An antibody Fv against a Lachnospiraceae YopX domain protein

The starting design is an antibody Fv whose loops lie across the strands of a YopX protein domain-containing protein from Lachnospiraceae. Every structure here is predicted, and every effect on binding is computed from those structures, not measured.

Target: MRNITFAIYKGIEYSAGIKKDGRIVLRSEDDASKKEGFVEKEIGNNRIYIKYVQKDEIEEIYDKKTYAVYEGYKFIVVDETEKQILILTMNGDYQEWIRLGMECIDKGMYQKWINKNEAEIEVLKEKI

Starting design: VH: QITLKESGPTLVKPTQTLTLTCTVSGFSLTDASIHWIRQPPGKALEWLGVIWEGGGTDYNAAFMSRLTITKDNSKNQVVLTMNNMDPVDTATYYCARLELLFLILHYWGQGTLVTVSS VL: DIQMTQSPSSLSASVGDRVTITCKASQDIIEFLAWYQQKPGKAPKLLIYDGDTRATGVPDRFSGSGYGTDFTFTISSLQPEDIATYFCQQMDSKVLTFGQGTKLEIK

Here is the predicted structure of the unmutated complex.
Amino acid sequence: MRNITFAIYKGIEYSAGIKKDGRIVLRSEDDASKKEGFVEKEIGNNRIYIKYVQKDEIEEIYDKKTYAVYEGYKFIVVDETEKQILILTMNGDYQEWIRLGMECIDKGMYQKWINKNEAEIEVLKEKI
Amino acid sequence: QITLKESGPTLVKPTQTLTLTCTVSGFSLTDASIHWIRQPPGKALEWLGVIWEGGGTDYNAAFMSRLTITKDNSKNQVVLTMNNMDPVDTATYYCARLELLFLILHYWGQGTLVTVSS
Amino acid sequence: DIQMTQSPSSLSASVGDRVTITCKASQDIIEFLAWYQQKPGKAPKLLIYDGDTRATGVPDRFSGSGYGTDFTFTISSLQPEDIATYFCQQMDSKVLTFGQGTKLEIK
């Protein structure tokens, strides 16, 4: 799950995106979304439901930025499974990141899969 | 952590059958589709096919006569079989997981180079 | 099948330059286009999806735009670590197709 943008539309939170023309795209895997005017997109035997709406139809739109405090340092969370999170840093003390067992994936970029119980997790909603 | 890893022979003779295994971890094959993609040295990526969550498959028309994808959900394995290999089939072979809600291939294996020569 | 025509096939630029790469689809794919970065010997890494949306953890200098058939990928200020091949890929149909790639080099 890579999307951090969400919107409240008619009381329901959807995965969302802000298009360059100002429209909001809403995404759902729930068949019930058809009753709310979502358009079905079929990929193989799977279906997703997509709706483009105007910003004034949205009750709230926000980014959920997830952070993890791990070993006394704050990292951004960029991926997640049921029991694990992928923490990332693009700055700071690379010698310390190496000591923490983080993998260098690009110049200045370090990451690690950790268990959720190894970190204090904070989700910040940043209204858009 | 979510991982995919390709395994199998690195050298195959012309006319032989290639069998590659994609072993997955961190998710169930009943919850995601697995795609096979290859890349000849220095060339573009080529999509080979997909096995869907329910076991159905779709193949690239250029390869469908000699390509089979199967899986074993309990073993976390997806198997690519490609008959009648030719030197032009020399490529790095990847498996990747589709992220359905976003229509993207986010998780890729590291790839395995398969060389087809006498 | 939906064909993706990517240009240029190679590009040389200086650190700090703005870099633009384009993809054109043979039919309307709405916004279902992704951009990938591939470094030598590595699998592709997703940068942009839905034509214009940055994947989490991807630096702000990478952006995308486009709708329908014409899509653009931009690096606003080229960094040395951005040396790679960049690919577009459409997911409007179950048959995936990729652009041929753009090899990006530093002058």

H: and L: mark heavy- and light-chain residues, numbered sequentially along each chain; unprefixed residues are the target's. The third heavy-chain loop, from H:Leu100 to H:Leu103, rests against Arg27, Ile43 and Ile48, while acidic light-chain residues pair with Lys19, Arg27 and Lys41. Each variant is made from the best design so far, the parent sequence.

1. H:Glu53 hydrogen-bonds to Asn46, and L:Met91 grazes Lys41 and Ile43. Does H:E53T/L:M91D improve on the parent sequence? No, predicted binding declines sharply, with no reliable pose. Threonine may fall short of Asn46, or aspartate may sit badly near nonpolar Ile43.

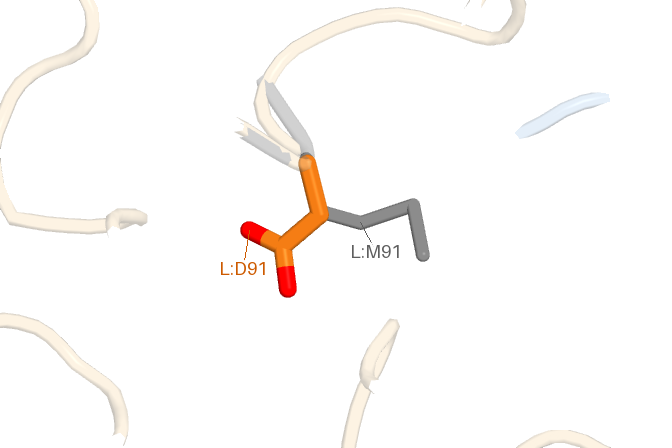
L:M91D laid onto the parent's pose, with the old side chain gray and the new orange; target residues, blue elsewhere, are too distant to draw. The close-ups each come from a single predicted structure, whose polar contacts are dashed; only those that persist from model to model count as bonds in the text.

2. L:Thr56 hydrogen-bonds to the Arg2 backbone and leans on Val78, while L:Met91 skims Lys41 and Ile43. If we swap in L:T56E/L:M91Y, does the binder hold on any differently? Yes, its modelled hold is far weaker, and its placement becomes uncertain. Either a charge beside Val78 or a bulky ring at L:91 could be responsible.

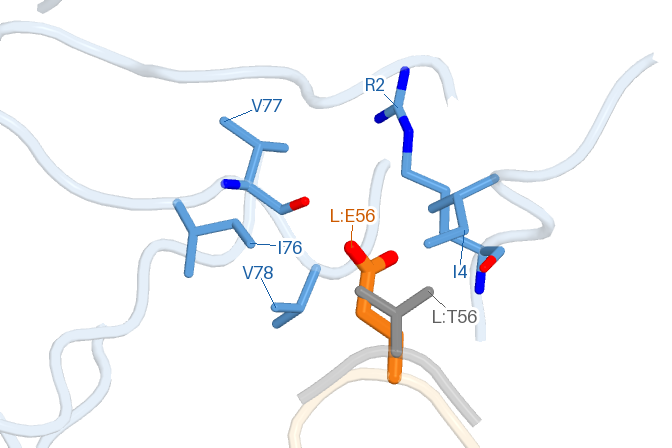
L:T56E with target Arg2, Ile4, Ile76, Val77 and Val78.

3. L:Ala55 has no consistent contact with the target. How does L:A55M alter the interaction? The predicted interaction is enhanced, and the mutation is carried forward. Methionine just reaches Arg2, while the heavy chain's first two residues let go of Thr81, Gln84 and Trp113. These contacts hardly explain the gain.

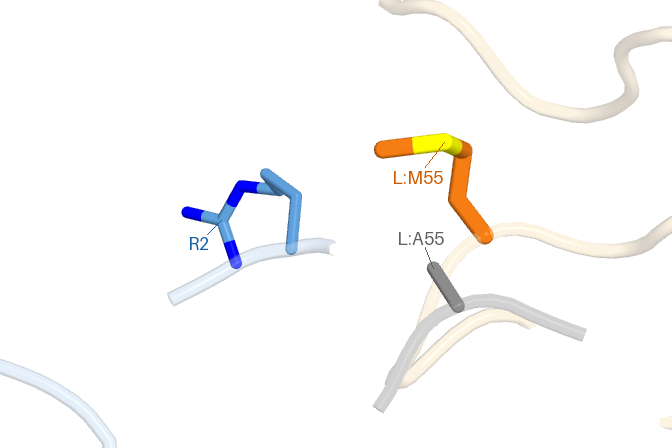
L:A55M with target Arg2.

4. L:Asp52 forms a salt bridge with Lys19 and lies against Lys20, hydrogen-bonding to its backbone. Does L:D52F make the binder less effective? Yes, it is expected to bind less well. The ring lies against Ile18, Lys19 and Lys20, but the aspartate's polar bonds go, as do backbone hydrogen bonds from L:Asp50 and L:Gly64. Packing apparently cannot replace charge beside these lysines.

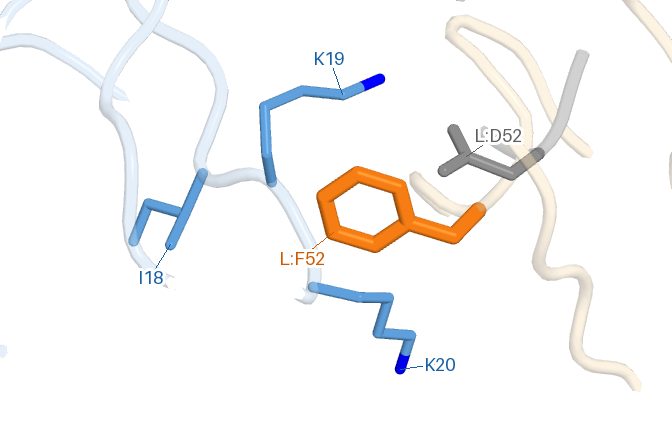
L:D52F with target Ile18, Lys19 and Lys20.

5. H:Leu101 rests on Arg27 and Ser28, its backbone hydrogen-bonded to Arg27, and L:Asp52 holds Lys19 and Lys20. How does H:L101I/L:D52S affect the favourability of binding? Computed favourability drops steeply, and no convincing complex emerges. Serine removes a charge, while isoleucine, branching nearer the backbone, may distort the loop.

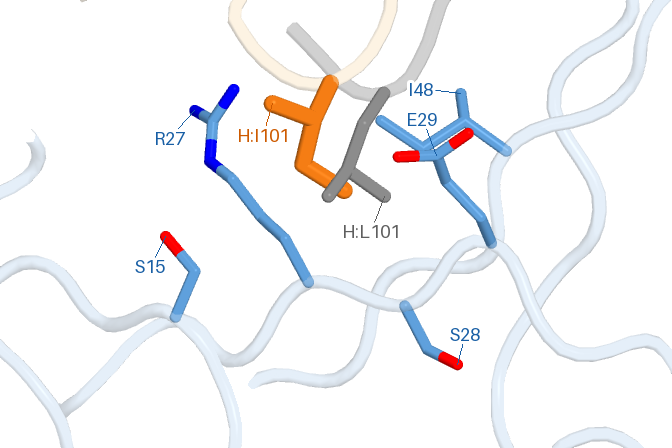
H:L101I with target Ser15, Arg27, Ser28, Glu29 and Ile48.

6. Take L:Asp52 again, bonded to Lys19 and Lys20. Does L:D52S alone bind better than the parent sequence? No, predicted binding declines. Serine finds no lasting partner, and packing is lost at Ile48 and Lys41. The carboxylate again seems to matter, and the milder loss suggests that H:L101I did additional harm in the previous variant.

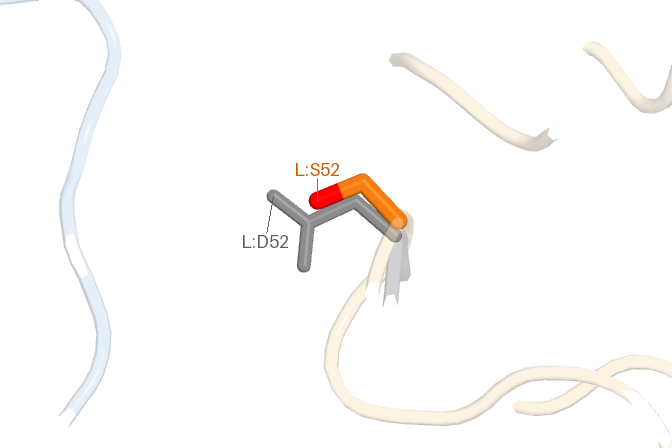
L:D52S, with the old binder laid onto the new pose and no target residue near enough to draw.

7. L:Glu31 pairs with Lys19 and hydrogen-bonds to Tyr52, while L:Ser93 brushes Ile43. With L:E31I/L:S93A, does the hold change? Yes, the modelled hold weakens. Isoleucine only skims Lys19 and Tyr52, and alanine makes no stable contact. Losing the glutamate's bonds probably outweighs a new salt bridge from L:Arg61 to Asp106, though neither mutation is tested alone.

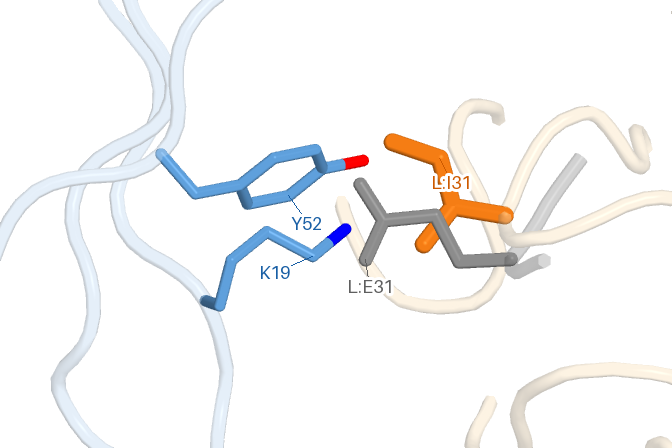
L:E31I with target Lys19 and Tyr52.

8. H:Trp52 covers Ile43 and Gly44, and H:Leu101 sits against Arg27 and Ser28. What does H:W52Y/H:L101K do to the interaction? It is predicted to be greatly diminished, leaving no trustworthy pose. Lysine may be repelled by Arg27, although the smaller ring at H:52 could also contribute.

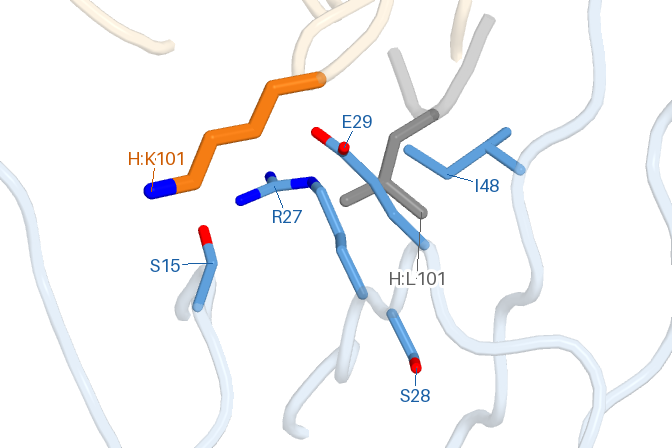
H:L101K with target Ser15, Arg27, Ser28, Glu29 and Ile48.

9. L:Phe32 presses against Lys41 and Ile50, and L:Asp92 holds Lys41 through a salt bridge and a backbone hydrogen bond. Does L:F32L/L:D92N render the binder less effective? Yes, far less in the prediction, which cannot place it with confidence. Shrinking the cover over Lys41 while neutralising its partner plausibly undoes an anchor.

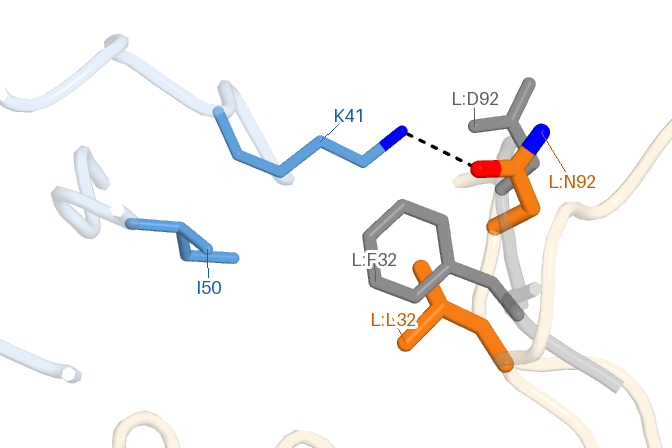
L:D92N and L:F32L with target Lys41 and Ile50.

10. Return to H:Glu53, bonded to Asn46, and L:Met91, at the edge of Lys41 and Ile43. How does H:E53T/L:M91E affect the favourability of binding? Computed favourability falls a long way, with no settled pose. Both variants combining this threonine with an acid at L:91 fare badly, so we cannot separate their effects.

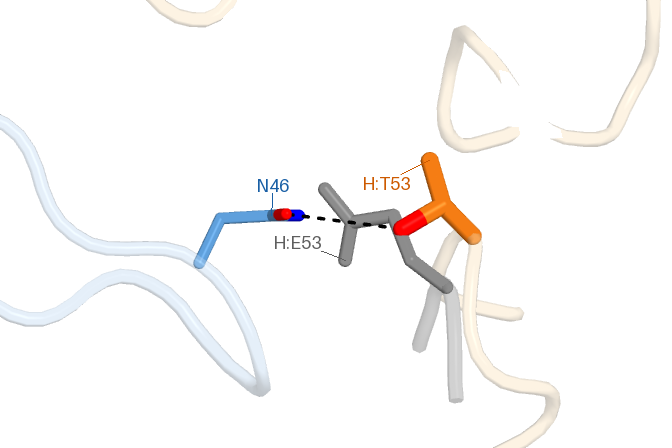
H:E53T with target Asn46.

11. H:Asp58 lightly contacts Gly44, and H:Leu100 nestles against Asn46 and Ile48. Does H:D58G/H:L100E improve binding? No, predicted binding declines severely, and no dependable arrangement appears. Burying a charge against Ile48 is probably costly, and glycine may also loosen its loop.

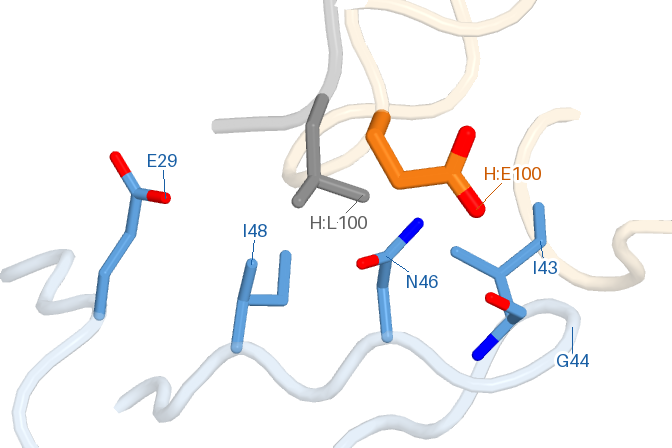
H:L100E laid onto the parent's pose, with target Glu29, Ile43, Gly44, Asn46 and Ile48.

12. H:Gly56 has no regular target partner, and H:His106 only grazes Arg2. If we swap in H:G56S/H:H106P, is the hold any different? Yes, the binder is predicted to hold on better, and both mutations join the parent sequence. Serine brushes Asn45, while proline makes no persistent contact. The contacts explain little, but either mutation might steady a loop by restricting its backbone.

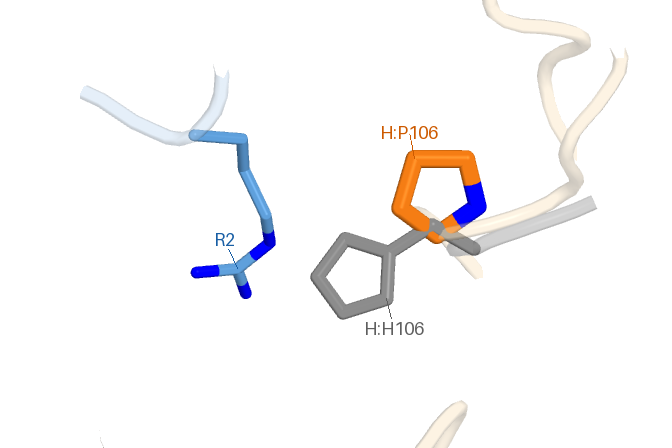
H:H106P with target Arg2.

13. H:Phe102 lies against Asn3 and Arg27, and L:Thr53 just reaches Lys19. How does H:F102Y/L:T53L alter the interaction? The modelled interaction is enhanced, and both mutations are kept. Tyrosine retains the ring's contacts and hydrogen-bonds to Asn3 and Ser15, while leucine settles against Gly17 and Lys19. H:Gln1 and L:Thr56 also gain bonds to the Glu80 and Arg2 backbones, respectively. The added hydroxyl, the nonpolar packing or both may account for the gain.

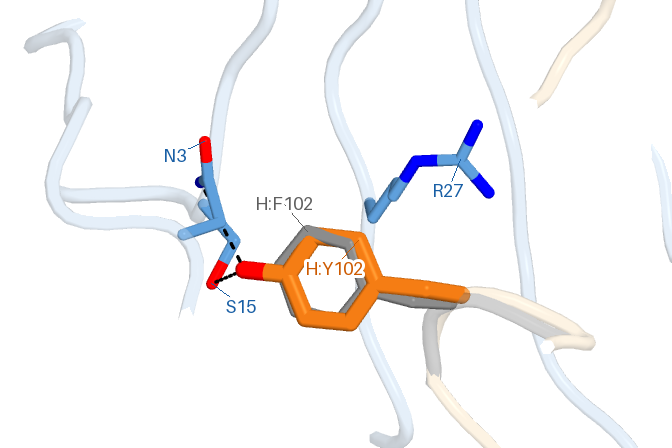
H:F102Y with target Asn3, Ser15 and Arg27.

14. In this parent sequence, L:Glu31 leans on Tyr52 and hydrogen-bonds to it. Does L:E31D make the binder less effective? No, it is expected to be about equally effective, and the parent sequence stands. Aspartate keeps the hydrogen bond and pairs with Lys19, but the Tyr52 packing and H:Gln1's bond to Glu80 disappear. Gains and losses seem to cancel.

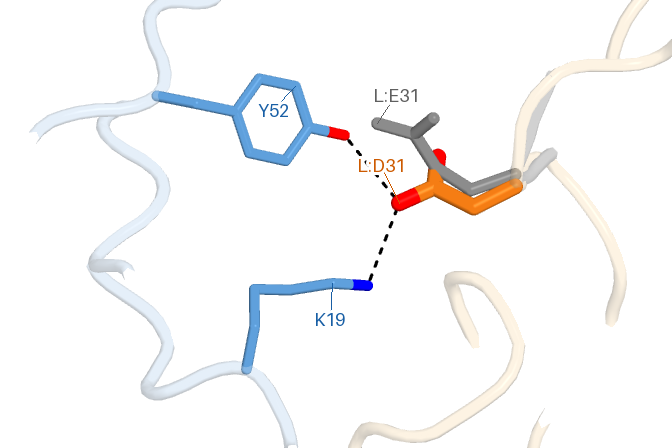
L:E31D with target Lys19 and Tyr52.

15. H:Leu100 contacts Asn46 and Ile48, and L:Met55 now rests on Met1. How does H:L100W/L:M55W affect the favourability of binding? Computed favourability goes down. H:Trp100 adds contacts with Ile43 and Arg47, including a hydrogen bond to the latter's backbone, and L:Trp55 shifts to Arg2. However, L:Lys94 leaves Ile43 and H:Gln1 loses its Glu80 bond, so the large rings may disturb the wider fit.

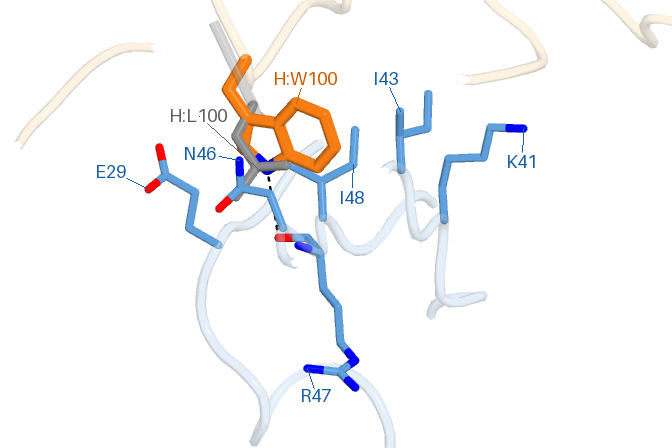
H:L100W with target Glu29, Lys41, Ile43, Asn46, Arg47 and Ile48.

16. H:Trp52 lies over Ile43 and Gly44, and L:Thr56 bonds to the Arg2 backbone. Does H:W52Y/L:T56L improve on the parent sequence? No, predicted binding is on a par, and neither mutation is kept. Tyrosine meets Gly44, Asn45 and Asn46, leucine meets Met1, Ile4 and Val78, and H:Ser56 hydrogen-bonds to Asn45. This apparently even trade points to the lysine as the likelier problem in variant 8.

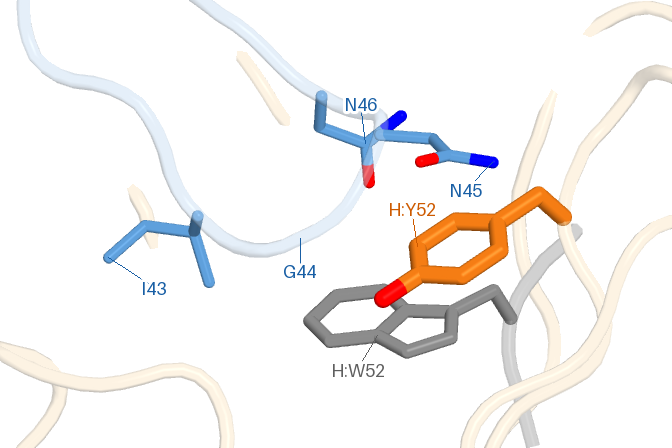
H:W52Y with target Ile43, Gly44, Asn45 and Asn46.

The best design overall is variant 13, carrying H:G56S/H:F102Y/H:H106P/L:T53L/L:A55M. It is predicted to bind far better than the starting design, with moderate confidence in its interface.

Final design: VH: QITLKESGPTLVKPTQTLTLTCTVSGFSLTDASIHWIRQPPGKALEWLGVIWEGGSTDYNAAFMSRLTITKDNSKNQVVLTMNNMDPVDTATYYCARLELLYLILPYWGQGTLVTVSS VL: DIQMTQSPSSLSASVGDRVTITCKASQDIIEFLAWYQQKPGKAPKLLIYDGDLRMTGVPDRFSGSGYGTDFTFTISSLQPEDIATYFCQQMDSKVLTFGQGTKLEIK

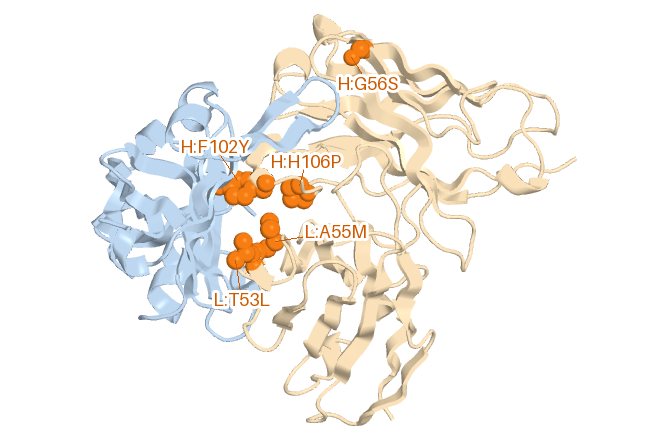
The final complex, with the target pale blue, the binder pale orange and side chains changed from the start as orange spheres.

What, then, does this target want? The predictions favour acids facing its basic residues: aspartate at L:52 for Lys19, either acid at L:31 near Lys19 and Tyr52, and L:Asp92 together with aromatic L:Phe32 around Lys41. L:Asp50 pairs with Arg27 and H:Leu103 covers Ile43 and Ile48, though neither is varied.

They also favour leucines at H:100 and H:101, against Ile48 and Arg27, and a hydrogen-bonding ring at H:102 combined with leucine at L:53. At the margins, they prefer L:Met55 and the pair H:Ser56 and H:Pro106, while H:52 appears to accept tryptophan or tyrosine.

They argue against neutralising L:52 and, on evidence from paired mutations only, against charge at H:100 or H:101, isoleucine at H:101, tryptophans at both H:100 and L:55, and replacing L:Met91 along with H:Glu53 or L:Thr56.